# Tuning a minibinder against nucleoredoxin-like protein 2

The starting design is an 82-residue minibinder that lays a strand alongside a strand of its target, isoform 2 of nucleoredoxin-like protein 2 from Amniota. All structures and binding outcomes here are computed predictions, not measurements.

Target sequence: MVDVLGGRRLVTREGTVVEAEVALQNKVVALYFAAGRCSPSRDFTPLLCDFYTELVSEARRPAPFEVVFVSADGSAEEMLDFMRELHGSWLALPFHDPYRQ

Starting binder: QFEAVAYFDTAEEAVAEARRLQREYPDYAYMVPRADKNGRYAVMEISDASDSYILLVRDENGNDTIYFYDKDTGETLEFNLN

This is the structural model for those sequences.
């Protein structure tokens, strides 16, 4: 996964920018392709959030696991609304990154 | 419901297919987890997760495995974190 995201920047749900190579180092990465208006995304994202929160965010020994959200939302505003409503504390590709296309 | 709709030998191929499917079928979500124990990357299609689960199992040797369980098909997809 670092091979496909290397040299890019990722964002947190709070808007903090991080370097992909640093943030994903020594982690197993899952890319998550979703959109906030899509019913399956809205059903699955809370399950993924609960899983991620328990095993990574709040774990005493966090699993070396990261999620990178790749938005199919229609606008940056829709992407941020989806992230703020349902996402865990994982990372996302910026809406305007050409690799998202 | 989780379904592996394709498998690839490289992450690059799997990501390219997931992006293609997402554009053509925007009513679904997709996930590309890490390669399984056989070194293959799955493209998982997500249609209805209401009866499905994600589990982490840690064995006695310190190996961690993620399982995506699909209640409708009874299928389990697994991915090793080590």
């Amino acid at each position: 996964m670092v091979d496909v995201l290397g040299g890019r920047r990722l964002v947190t749900r709070e808007g903090t920018v991080v370097e992909a190579e640093v943030a994903l180092q020594n982690k197993v990465v899952a890319l998550y392709f979703a959109a906030g208006r899509c019913s399956p995304s809205r059903d699955f994202t809370p399950l993924l959030c609960d899983f991620y929160t328990e095993l990574v965010s709040e774990a005493r020994r966090p699993a070396p696991f990261e999620v990178v959200f790749v938005s199919a939302d229609g606008s940056a505003e829709e992407m941020l609304d989806f992230m703020r409503e349902l996402h865990g504390s994982w990372l996302a590709l910026p809406f305007h990154d050409p690799y998202r296309q | 419901q989780f379904e592996a709709v394709a498998y690839f030998d490289t992450a690059e191929e799997a990501v390219a297919e997931a992006r293609r499917l997402q554009r053509e079928y925007p009513d679904y979500a997709y996930m590309v987890p890490r390669a399984d124990k056989n070194g293959r990357y799955a493209v998982m299609e997500i249609s209805d997760a209401s009866d499905s689960y994600i589990l982490l199992v840690r064995d006695e040797n310190g190996n961690d495995t993620i399982y995506f369980y699909d209640k409708d098909t009874g299928e389990t997809l697994e991915f090793n974190l080590n």

Binder Y30 and V32, in strand 2, make backbone hydrogen bonds with target F33 and L31. On one side of this pairing, the binder's first helix covers target F33 and reaches toward Y99 and Q101. On the other, binder M31, I46, I54, L56 and I66 meet a hydrophobic surface that includes target F44, L48, F51, L55 and F65. Each variant adds one mutation to the working design, the best found up to that point.

## 1. A29->Q

Binder A29, in strand 2, rests against target A34. A change is made to the binder: A29->Q. The predicted outcome for binding is a steep decline.

No reliable pose emerges, so there are no new contacts to read. The strands run close together here, and glutamine probably needs more room than the methyl group it replaces. Alanine stays.

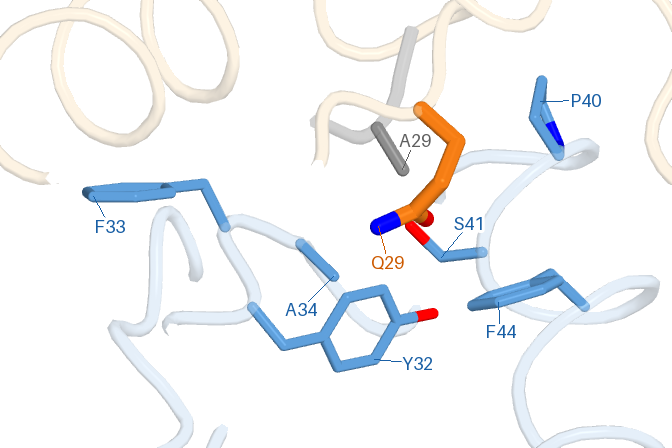
A29->Q, laid onto the earlier design's pose near target F33, A34 and S41, with the old side chain gray, the new one orange and target residues blue. Throughout, dashed lines are the polar contacts of just the one model drawn; some don't hold up in repeat predictions, and the text doesn't count them.

## 2. L81->K

Binder L81, in the C-terminal loop, touches target V28 and F65. With L81->K, the modelled interaction with the target is essentially unaffected.

The lysine lies against target P64 instead. Binder R19 and I46 pick up target Q101 and Y32, respectively, while binder Q22 and Y30 lose their packing on target F33. These exchanges may roughly cancel, and the working design keeps leucine.

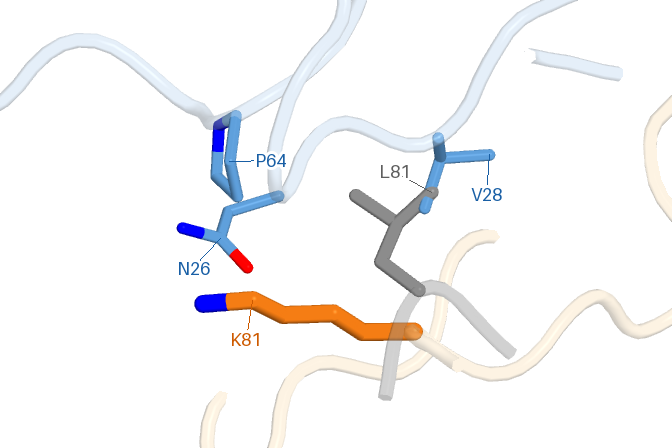
L81->K near target N26, V28 and P64, with the old binder laid onto the new pose.

## 3. V32->W

Binder V32, in strand 2, hydrogen-bonds to the backbone of target L31 and nestles against target M1 and F33. The V32->W variant is predicted to be a far weaker binder than the working design.

The complex can no longer be modelled with confidence. Valine suits a strand and fits a small space, whereas a bulky indole plausibly holds the paired backbones apart. The mutation is discarded.

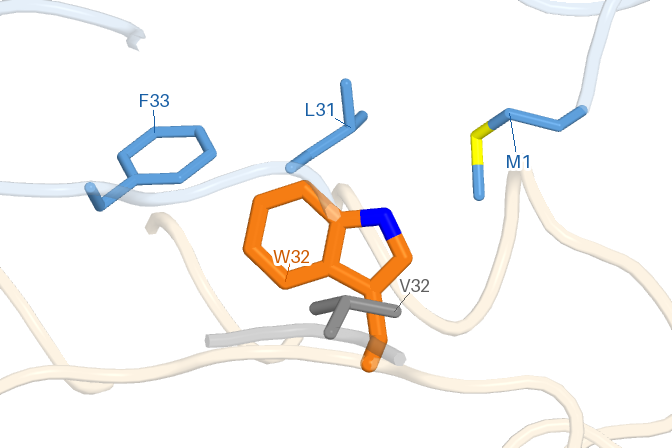
V32->W beside target M1, L31 and F33.

## 4. I66->F

Binder I66, in strand 5, contacts the rings of target F51 and F65. Following I66->F, the binder is expected to bind much more weakly.

This variant also lacks a dependable pose. Although both side chains are hydrophobic, a rigid ring may not fit where the branched isoleucine does. Isoleucine is retained.

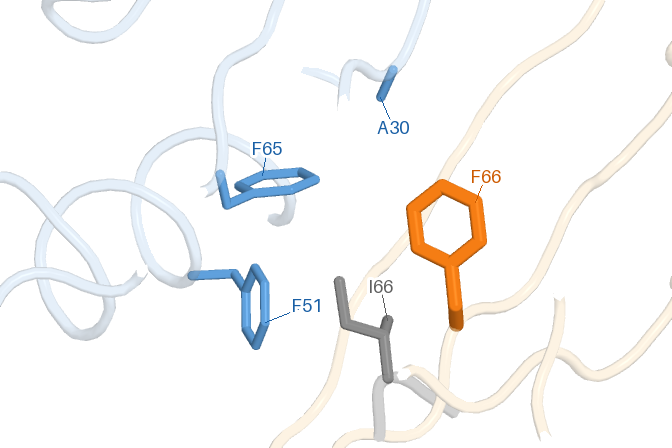
I66->F with target A30, F51 and F65.

## 5. R23->G

Binder R23, in helix 1, donates a hydrogen bond to the backbone of target Q101. If R23->G is engineered into the binder, the target is predicted to find it a tighter partner.

Glycine makes no lasting target contact. Binder M44 now meets target F44, while binder V15, R19 and Q22 lose packing on target Y99, F33 and A72, respectively. These contacts do not readily explain the gain, though an exposed hydrogen bond to a chain end may be worth little. This variant becomes the working design.

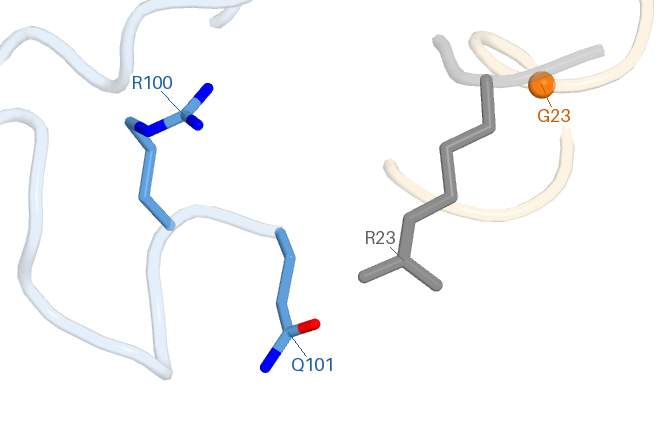
R23->G near target R100 and Q101.

## 6. F2->L

Binder F2, in strand 1, has no persistent contact with the target. The computed effect of F2->L is to boost binding.

Leucine reaches target F44, and binder M44 gives up its contact with that ring. A flexible aliphatic chain of this length probably settles against the ring more easily than phenylalanine can. The mutation is carried forward alongside R23->G.

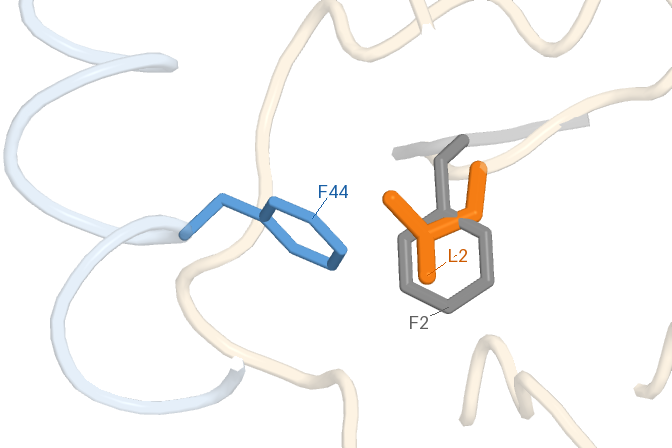
F2->L beside target F44.

## 7. A11->V

Binder A11, in helix 1, only grazes target M1 and V4. The change here is A11->V, and the predicted outcome is a sharp decline in binding.

No trustworthy pose is found. Valine branches next to the backbone and suits helices less well than alanine, so it may disturb the helix or crowd the target's N-terminus. The working design keeps A11.

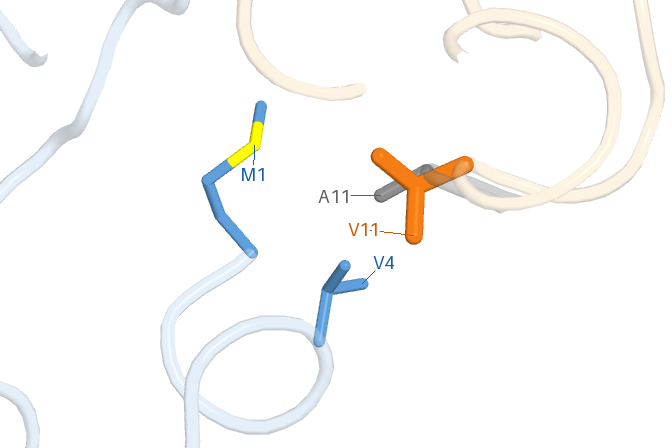
A11->V near target M1 and V4.

## 8. I54->F

Binder I54, in strand 4, sits among target F44, L47, L48 and F51. With I54->F, the modelled interaction suffers.

The ring keeps target F44, L48 and F51 but loses L47. A new hydrogen bond from binder Q22 to the backbone of target F33 does not compensate. Isoleucine likely matches this uneven surface better than a flat ring, and it stays.

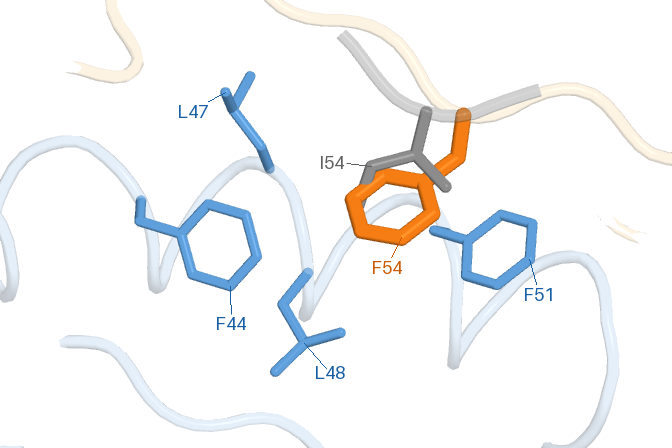
I54->F among target F44, L47, L48 and F51.

## 9. L56->Y

Binder L56, also in strand 4, lies against target F51 and L55. In predicted binding, the L56->Y variant is about level with the working design.

Tyrosine touches the same residues. This position seems to have room for a ring, but the extra bulk and hydroxyl find no new partner. The mutation is not adopted.

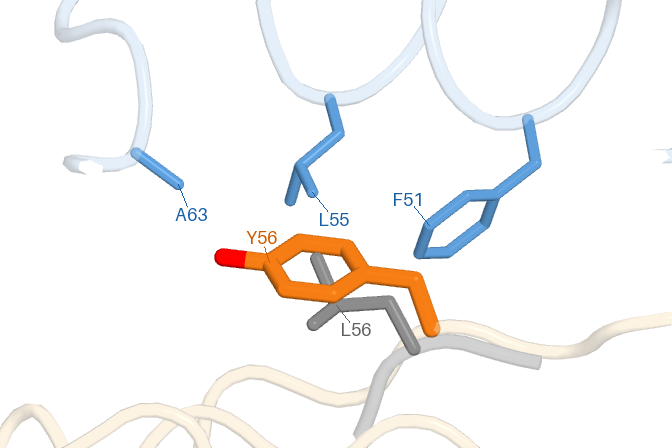
L56->Y with target F51, L55 and A63.

## 10. A29->G

Binder A29 still presses its methyl group against target A34. Following A29->G, the binder is predicted to bind far more weakly.

Glycine loses A34 and merely brushes target F33 and S41. Binder Q22 gains packing and a hydrogen bond with target F33, and binder I46 reaches target Y32. However, binder V15 loses target F33, R19 loses its bond to target Q101, and L56 loses target F51.

Glycine probably leaves a gap and loosens the strand. Together with the glutamine variant, this suggests a space closely matched to alanine, which is kept.

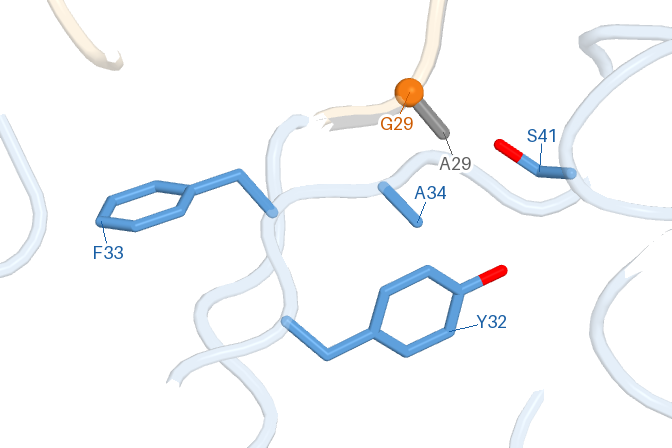
A29->G near target Y32, F33, A34 and S41.

## 11. P33->F

Binder P33, in strand 2, makes only glancing contact with target V29 and A30. With P33->F engineered in, the target is expected to find the binder a tighter partner.

The new ring packs against target A30. It probably covers hydrophobic surface that proline left open, and removing proline may also let the strand take a more regular shape. The mutation joins R23->G and F2->L in the working design.

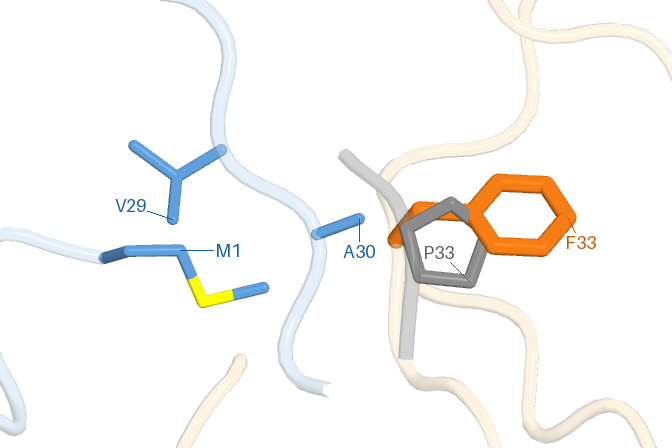
P33->F with target M1, V29 and A30.

## 12. Q22->E

Binder Q22, in helix 1, now lightly touches target F33, A34 and A72. Q22->E leaves computed binding much as it was.

Glutamate sits more firmly on target F33 and A72, and a backbone hydrogen bond links binder P26 to target R37. The cost of placing a charge beside nonpolar groups may offset these additions. Glutamine remains.

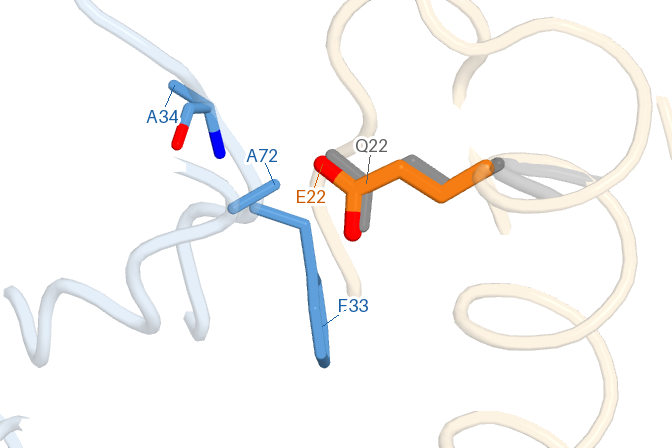
Q22->E near target F33, A34 and A72.

## 13. I46->L

Binder I46, in strand 3, leans on target F44. The binder receives I46->L, and the predicted outcome is a decline in binding.

Leucine still touches target F44, but binder L56 loses target F51. Because the two side chains are isomers, shape is the likely cause: moving the branch point may shift the sheet slightly, and isoleucine is also the better strand former. The mutation is dropped.

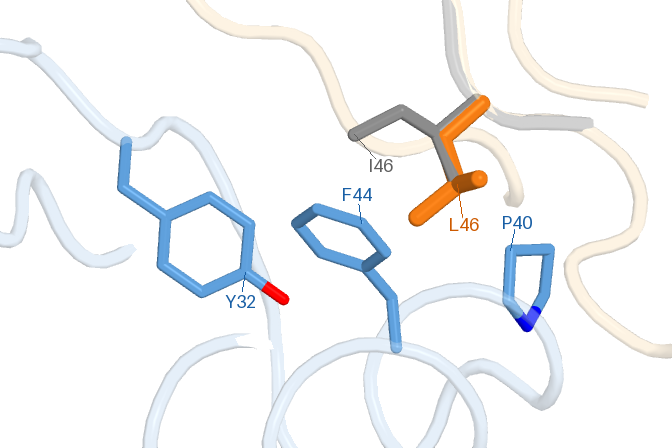
I46->L with target Y32, P40 and F44.

## 14. E12->K

Binder E12, in helix 1, rests on target V4, close to the like charge of target D3. With E12->K, the modelled interaction is largely unaffected.

Lysine removes that pairing of negative charges but scarcely reaches V4. Water may already screen the repulsion, or the lost packing may cancel any benefit. The working design keeps glutamate.

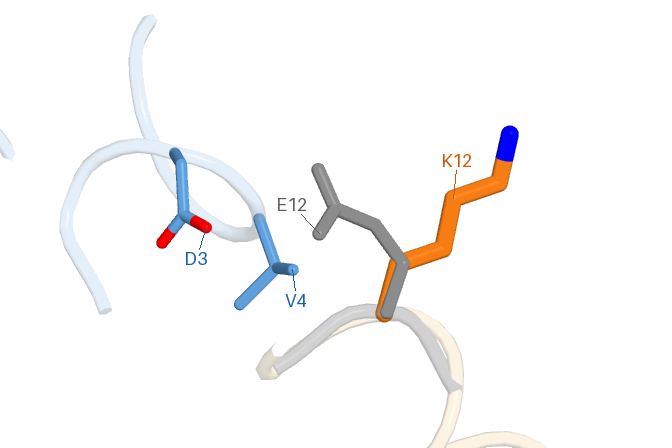
E12->K beside target D3 and V4.

## 15. N80->D

Binder N80, in strand 6, skims target V28. The N80->D variant is predicted to bind about as well as the working design.

Aspartate touches V28 just as lightly, and elsewhere binder E12 slips off target V4. A side chain so peripheral probably stays hydrated, making its charge unimportant. Asparagine is retained.

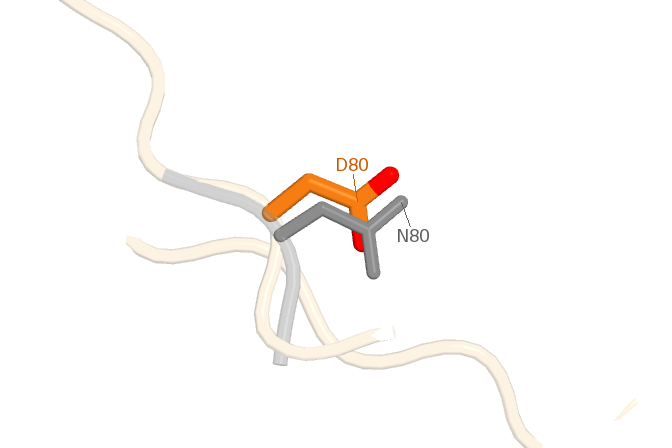
N80->D, with no target residue close enough to be drawn.

## 16. L2->A

Binder L2, introduced in variant 6, packs against target F44. Following L2->A, the binder is expected to bind more weakly.

Alanine makes no stable target contact, and binder A49 also loses target F44. Of the three residues tried here, only leucine holds contact with that ring, suggesting that both reach and shape matter. Leucine stays.

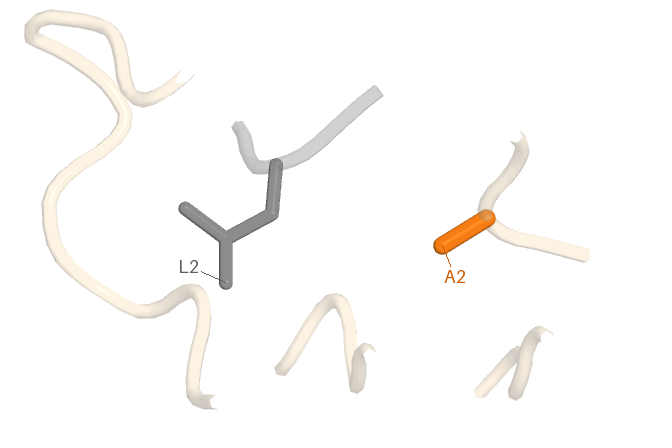
L2->A, with the old binder laid onto the new pose and no target residue close enough to be drawn.

## The resulting design

The best design combines R23->G, F2->L and P33->F. Its interface is modelled with confidence, and its predicted binding is far better than that of the starting design.

Final binder: QLEAVAYFDTAEEAVAEARRLQGEYPDYAYMVFRADKNGRYAVMEISDASDSYILLVRDENGNDTIYFYDKDTGETLEFNLN

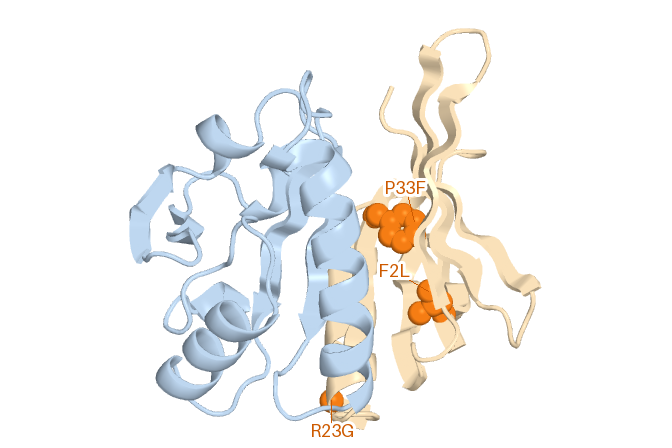
The whole final complex, with the target pale blue, the binder pale orange and side chains that differ from the start as orange spheres.

## What this target wants

The predictions favor a closely paired strand, with binder Y30 and V32 bonded to the target backbone and M31 reaching across target A30, Y32, F44 and L48. They prefer alanine at binder position 29, compact valine at 32 and phenylalanine at 33, where it covers target A30.

Around target F44, F51 and F65, they favor branched aliphatic side chains: leucine at binder position 2 and isoleucine at 46, 54 and 66. Binder F68 and F79 also line this surface, though neither is varied here. Position 56 accepts leucine or tyrosine.

In helix 1, binder V15 and A18 cover target F33, and R19 bonds to the backbone of target Y99 and Q101. Alanine is preferred over valine at binder position 11, and glycine over arginine at 23. The charge changes tried at 12, 22, 80 and 81 bring no clear predicted gain.

Above all, the models argue against added bulk at binder positions 11, 29, 32, 54 and 66, and against trimming the side chains at 2 and 29.